Minibinder replacements against a cyclic nucleotide-binding domain-containing protein

The starting design was a 67-residue minibinder whose two helices lay against a mostly helical surface of the target, a cyclic nucleotide-binding domain-containing protein. All structures and binding effects described here were computed, not measured in a laboratory.

Target sequence: MALDDDILILSSVKLFQGFTQEQLRLLAFGAETTVLQADHKLYREDDVADSAYIVVSGLITLYRELGGERVPIGTAGPGTMLSELALIADTNRLTSASAAVDSEVIRLSRKMFHRILEEYPEIAVLLHERILEEFQQMIARIEELAPRFTG

Starting design: DIEEFMFELEYAIRVLRVLKYLVPAIDKNGMGSKEEDEKELESLKKLMKFLEKLLEIVEEIKEENED

The two are predicted to dock like this:
Amino acid sequence: MALDDDILILSSVKLFQGFTQEQLRLLAFGAETTVLQADHKLYREDDVADSAYIVVSGLITLYRELGGERVPIGTAGPGTMLSELALIADTNRLTSASAAVDSEVIRLSRKMFHRILEEYPEIAVLLHERILEEFQQMIARIEELAPRFTG
Amino acid sequence: DIEEFMFELEYAIRVLRVLKYLVPAIDKNGMGSKEEDEKELESLKKLMKFLEKLLEIVEEIKEENED
Repeated sequence: MALDDDILILSSVKLFQGFTQEQLRLLAFGAETTVLQADHKLYREDDVADSAYIVVSGLITLYRELGGERVPIGTAGPGTMLSELALIADTNRLTSASAAVDSEVIRLSRKMFHRILEEYPEIAVLLHERILEEFQQMIARIEELAPRFTG
Repeated sequence: DIEEFMFELEYAIRVLRVLKYLVPAIDKNGMGSKEEDEKELESLKKLMKFLEKLLEIVEEIKEENED
């Protein structure tokens, strides 16, 4: 995939809003493209996550396995990022992911992303502010809903 | 449903780990304050304990309802 095509795709990702063209170019330079056949498993729940993925084409299903049964969590189409938190910090895959149809994805590694944070530390400020705001909204929802489940 | 709530709790715990990583990363360039960072990290540690306890409680309630 051409570098300019990767930059365009990356610019559409919410996590990368506010990144300069230079920063997006570095991401695209470090990106790896992979083609997945239908039913190919991209990763499994609880695997150590060292990378995130962006769907270029096709459809990825997200699911958990409970008692040997696949429990659907959601789907990801073009422009959707998977396991975005793995770019920033050590974590494990929260779900399994597999291609529902022939698909193409871009892989971004945490190692490469950390190099970009070292070069452009203002990105860490931007991400902290954005993620903290979203986290506070998430906590508010959890506190509102918790009595429904705990009595 | 209860499984969606548990998934949200697990996700929130992971977001919290990301925030804990970002706090000292900001300081690498002198953009933060040690005192403010320590307060934020302590607050995040308290929230982590809260979320983990809440997940434990909800897991116990789910098990009771299944038996």

The binder's first helix supplied most of the interface. Its F5 sat against target I142, L145, A146 and F149, its L19 against target I131, L132 and F135, and its L22 among target I88, A124, L127 and H128. Binder E8 and E10 formed salt bridges with target R141 and R64, respectively. The second helix ran along the target from H128 to T150. Each design below was made from, and compared with, the best so far, called the incumbent. All replacements were in the binder.

1. I26M replaced an isoleucine at the end of the first helix that touched target A124, V125 and H128. The mutant looked like an improvement in predicted binding and became the incumbent. Methionine met the same residues, so its longer, more flexible side chain may simply have fitted them better.

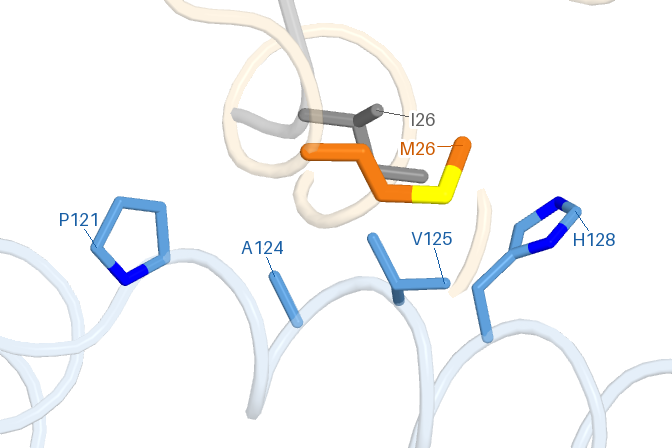
I26M beside target P121, A124, V125 and H128, with the old side chain gray, the new one orange and the target's residues blue. Only one of the repeated predictions is pictured each time, with dashes for its possible hydrogen bonds; the description keeps to bonds found in a majority of the models.

2. D1S changed the binder's first residue, which only grazed target F149. In silico, the replacement left affinity about where it was, and it was not kept. Serine grazed F149 too, suggesting that the charge on this peripheral side chain mattered little.

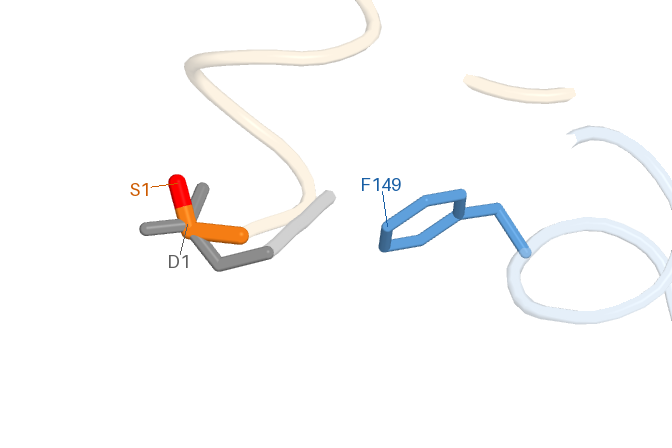
D1S beside target F149.

3. D1P and A12R changed that same terminal residue near target F149 and a first-helix alanine resting on target M138. The variant's computed affinity fell far below the incumbent's. P1 had no stable contact, while R12 reached target F135, M138 and I142. Binder I2 lost target F149, and binder F5 lost target I142 and A146. A bulky, charged arginine on this hydrophobic surface may have displaced the start of the helix, although the proline could also have contributed.

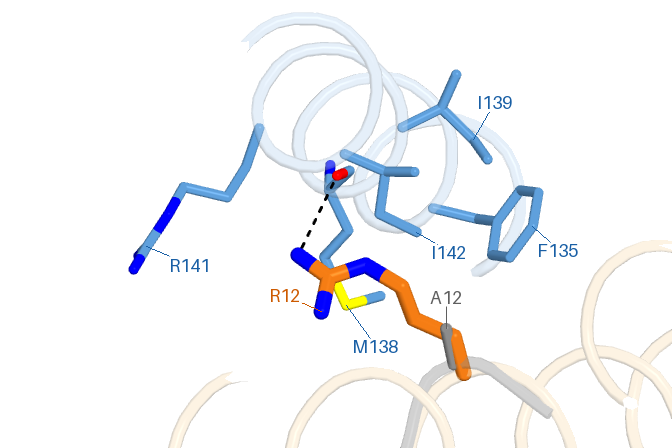
A12R beside target F135, M138, I139, R141 and I142.

4. E3N replaced a glutamate early in the first helix that leaned on L66, in a target strand. The modelled bond with the target was about as strong as in the incumbent, which stayed. Asparagine scarcely reached L66, so that contact probably contributed little.

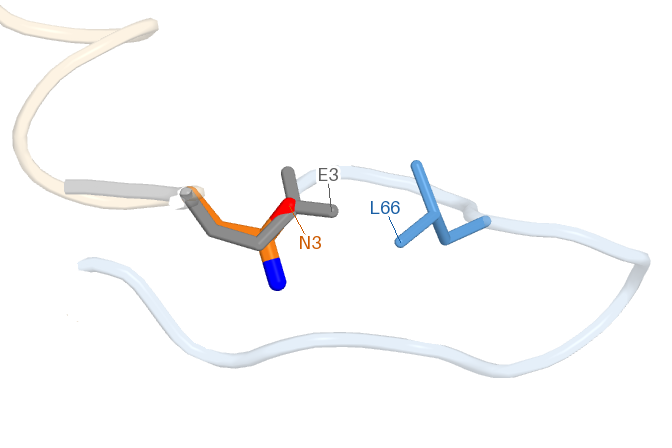
E3N beside target L66.

5. A25V enlarged an alanine that brushed target P121 and A124, while M26I restored the original residue against target A124, V125 and H128. The predicted result looked like a wash, and M26 stayed. V25 settled on A124, I26 kept the methionine's partners, and binder M31 gained contact with target P121, E122 and V125. Since isoleucine alone had been the poorer residue at position 26, the valine may have offset the reversion.

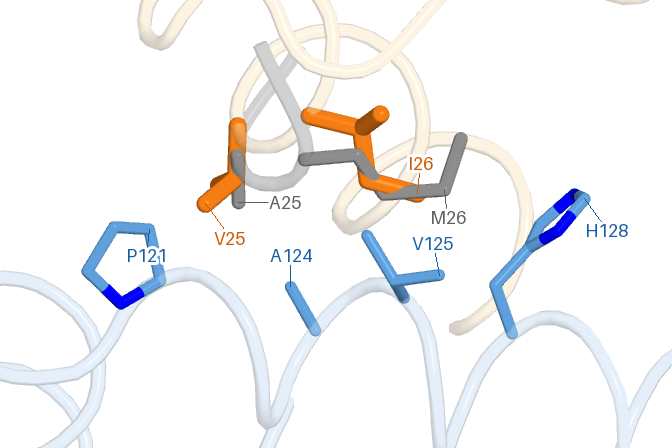
A25V and M26I beside target P121, A124, V125 and H128.

6. V15N changed a valine in the middle of the first helix that contacted target L85 and F135. The replacement was expected to lower affinity and was dropped. Asparagine touched target M138 instead. Binder V18 gained target I131, but binder A12 and L54 lost target M138 and A146, respectively. A polar amide was probably a poor match for the nonpolar patch that valine had covered.

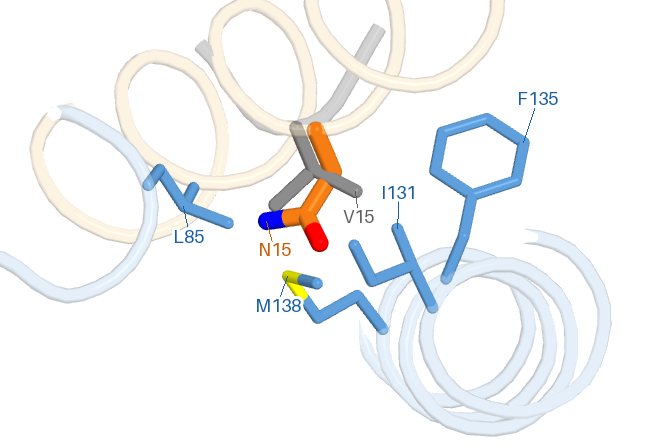
V15N beside target L85, I131, F135 and M138.

7. L19E and L51F replaced a first-helix leucine lying against target I131, L132 and F135 and a second-helix leucine against target I139 and I142. In silico, affinity declined sharply relative to the incumbent. E19 kept I131 and hydrogen-bonded to target H128, while binder E40 lost its own bond to that histidine. F51 retained only I139. Placing a carboxylate in a hydrophobic site was a likely cost, but this design could not separate the two replacements.

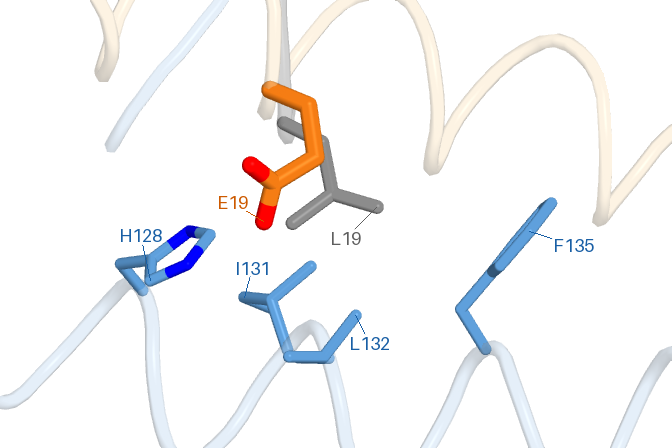
L19E beside target H128, I131, L132 and F135.

8. E40L and L47R changed two second-helix residues, a glutamate hydrogen-bonded to target H128 and a leucine touching target F135. The predicted bond with the target was weaker than in the incumbent. L40 only skimmed H128, and R47 still lay against F135. New contacts from binder D1 to target F149 and binder L19 to target H128 did not make up the difference. The lost hydrogen bond was a plausible cause, though neither replacement was tested alone.

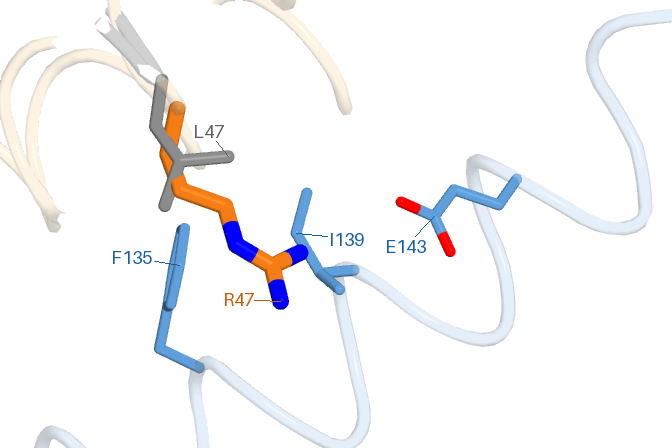
L47R beside target F135, I139 and E143.

9. L19M exchanged the leucine against target I131, L132 and F135 for another hydrophobic residue. In the prediction, the mutant looked like a large step backward. Methionine kept the same partners. Binder V15 gained target M138 as binder A12 lost it, and binder L54 lost target A146. These shifts did not readily explain so large a drop, but the site may have needed leucine's branched shape as well as its hydrophobicity.

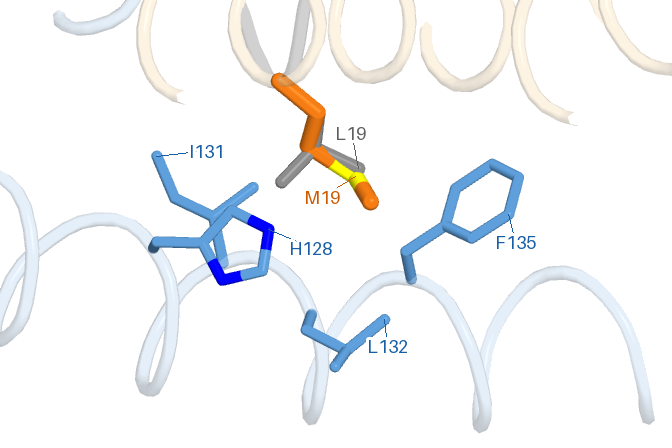
L19M beside target H128, I131, L132 and F135.

10. L22N and M26F changed the leucine nestled among target I88, A124, L127 and H128 and the methionine a turn away, on target A124, V125 and H128. In silico, the pair was expected to lower affinity greatly. The binder could not be placed on the target with confidence, so its new contacts were unknown. A polar residue in the hydrophobic pocket, crowding by the rigid ring, or both may have been responsible.

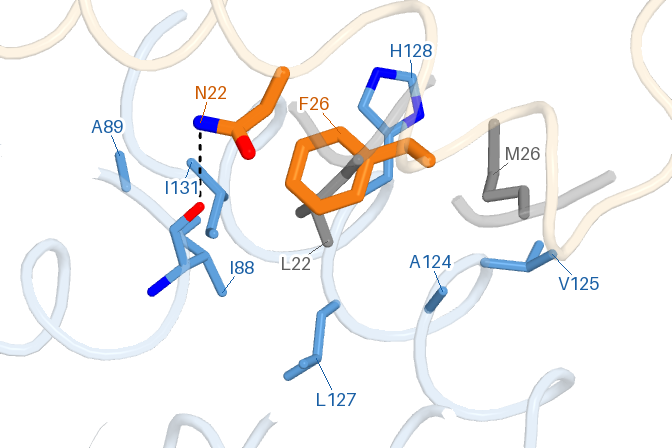
L22N and M26F beside target I88, A124, V125, L127 and H128.

11. I2P and E10D replaced an isoleucine on target F149 and a glutamate that paired with target R64 and touched target L94. Computed affinity declined relative to the incumbent. P2 still met F149, but D10 lost the salt bridge and hardly reached L94, and binder E8 lost target I142. Aspartate, one carbon shorter, probably lacked the reach for R64, although an effect of proline on the helix could not be excluded.

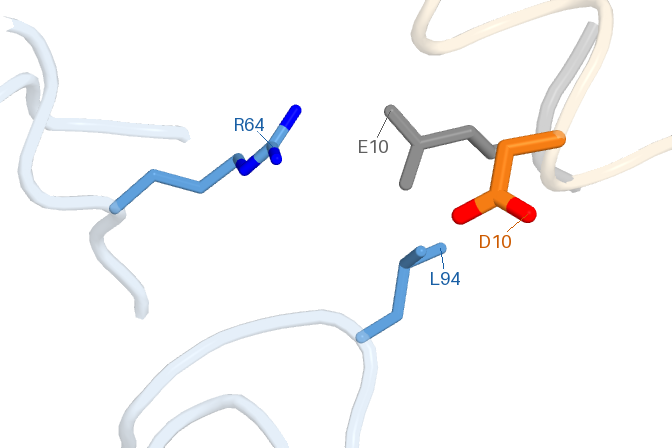
E10D beside target R64 and L94.

12. V18A and Y21V shortened a valine touching target L85 and I88 and a tyrosine that lay on target I88 and H114, hydrogen-bonding to the latter. The modelled bond with the target was about as strong as in the incumbent, and neither replacement was kept. A18 retained I88, while V21 met target I88 and A89. The H114 bond appeared dispensable, at least with these smaller nonpolar residues covering I88.

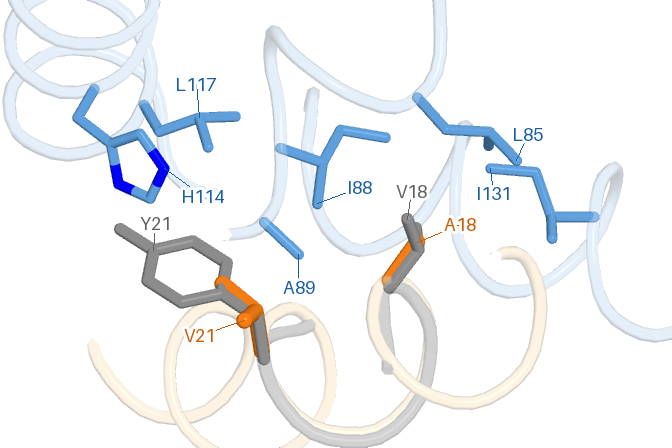
V18A and Y21V beside target L85, I88, A89 and H114.

13. K28E reversed the charge of a loop residue touching target P121, and L47Y replaced the leucine on target F135. For predicted binding, the mutant looked like a wash, and the incumbent stayed. E28 made no lasting contact, whereas Y47 reached target I139 as well as F135. Binder V15, V18 and E40 added packing against target M138, I131 and H128, respectively, and binder A12 lost M138. The gains and losses may have cancelled, or each may have been small.

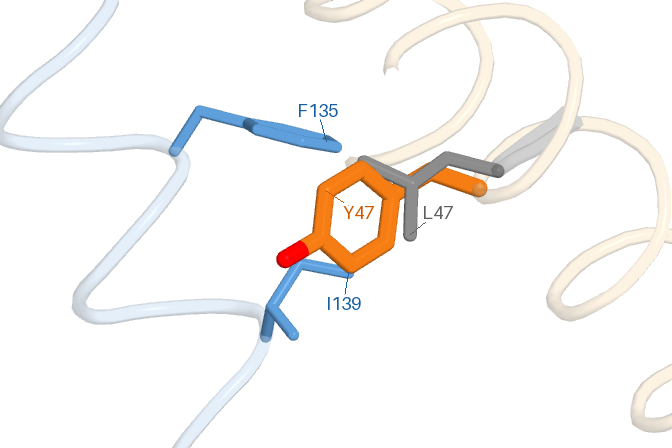
L47Y beside target F135 and I139.

14. V15I added a carbon to the valine against target L85 and F135. In silico, this did not appreciably alter affinity, and valine stayed. Isoleucine kept both partners and added target M138. Taken with V15N, this suggested that nonpolar character mattered more here than a small difference in size.

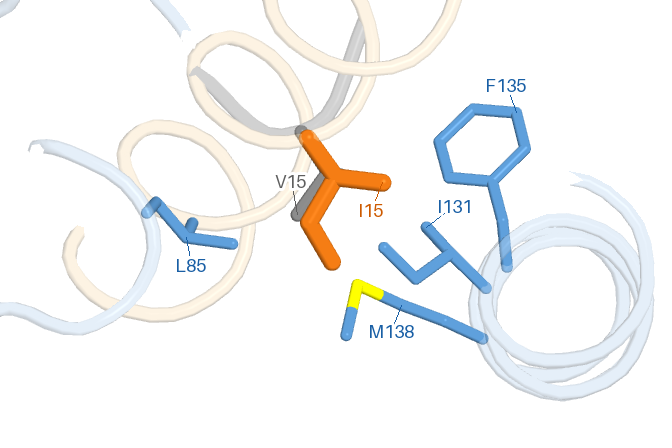
V15I beside target L85, I131, F135 and M138.

15. Y11I replaced a first-helix tyrosine that hydrogen-bonded to target E84 and contacted target L85, L94 and M138. The variant's computed affinity was on par with the incumbent's, and it was not adopted. Isoleucine held only L94 and M138, so covering those residues may have been the more useful part of the tyrosine's role.

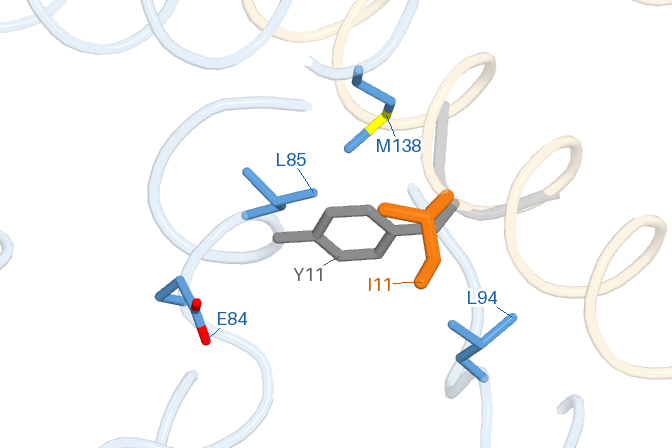
Y11I beside target E84, L85, L94 and M138.

16. R14D and L47K replaced a first-helix arginine that hydrogen-bonded to T91 and touched L94 in a target loop, and the leucine on target F135. The predicted bond with the target was stronger than in the incumbent, and both replacements were kept. D14 rested against T91, K47 stayed on F135, and binder F50 gained target I139 and E143. Lysine's hydrocarbon stem may have stood in for leucine while the second helix settled more favorably, but neither replacement could be credited alone.

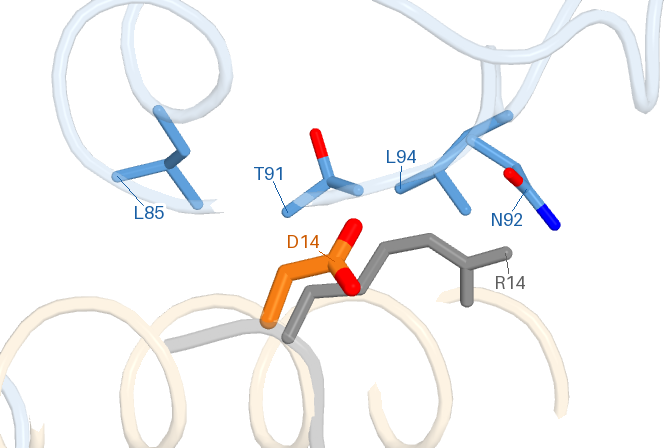
R14D beside target L85, T91, N92 and L94.

Design 16 was the best overall, carrying R14D, I26M and L47K. It was predicted to bind better than the starting design, and its interface was modelled with confidence.

Final design: DIEEFMFELEYAIDVLRVLKYLVPAMDKNGMGSKEEDEKELESLKKKMKFLEKLLEIVEEIKEENED

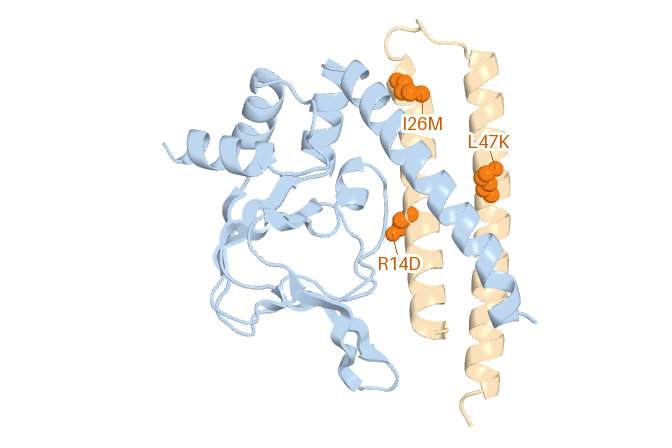
The whole final complex, with the target pale blue, the binder pale orange and the side chains from R14D, I26M and L47K as orange spheres.

The predictions favored a binder with a continuous hydrophobic face along the target's helices. Binder F5, L9, L16, L19 and L22 formed much of it, backed by F50, L51 and L54, although several of these were never varied. The clearest preferences were for leucine at 19 against target I131, L132 and F135, valine or isoleucine at 15, and methionine at 26. Aspartate at 14 and lysine at 47 were favored as a pair.

Less directly, paired replacements supported keeping a small residue at 12, leucine at 22, and glutamates at 10 and 40 to reach target R64 and H128. Binder positions 1, 3, 11, 18, 21 and 28 each tolerated some change, and added contacts alone did not ensure a gain. The predictions argued against polar or charged side chains in the middle of the hydrophobic face, and against even the conservative exchange of leucine for methionine at 19.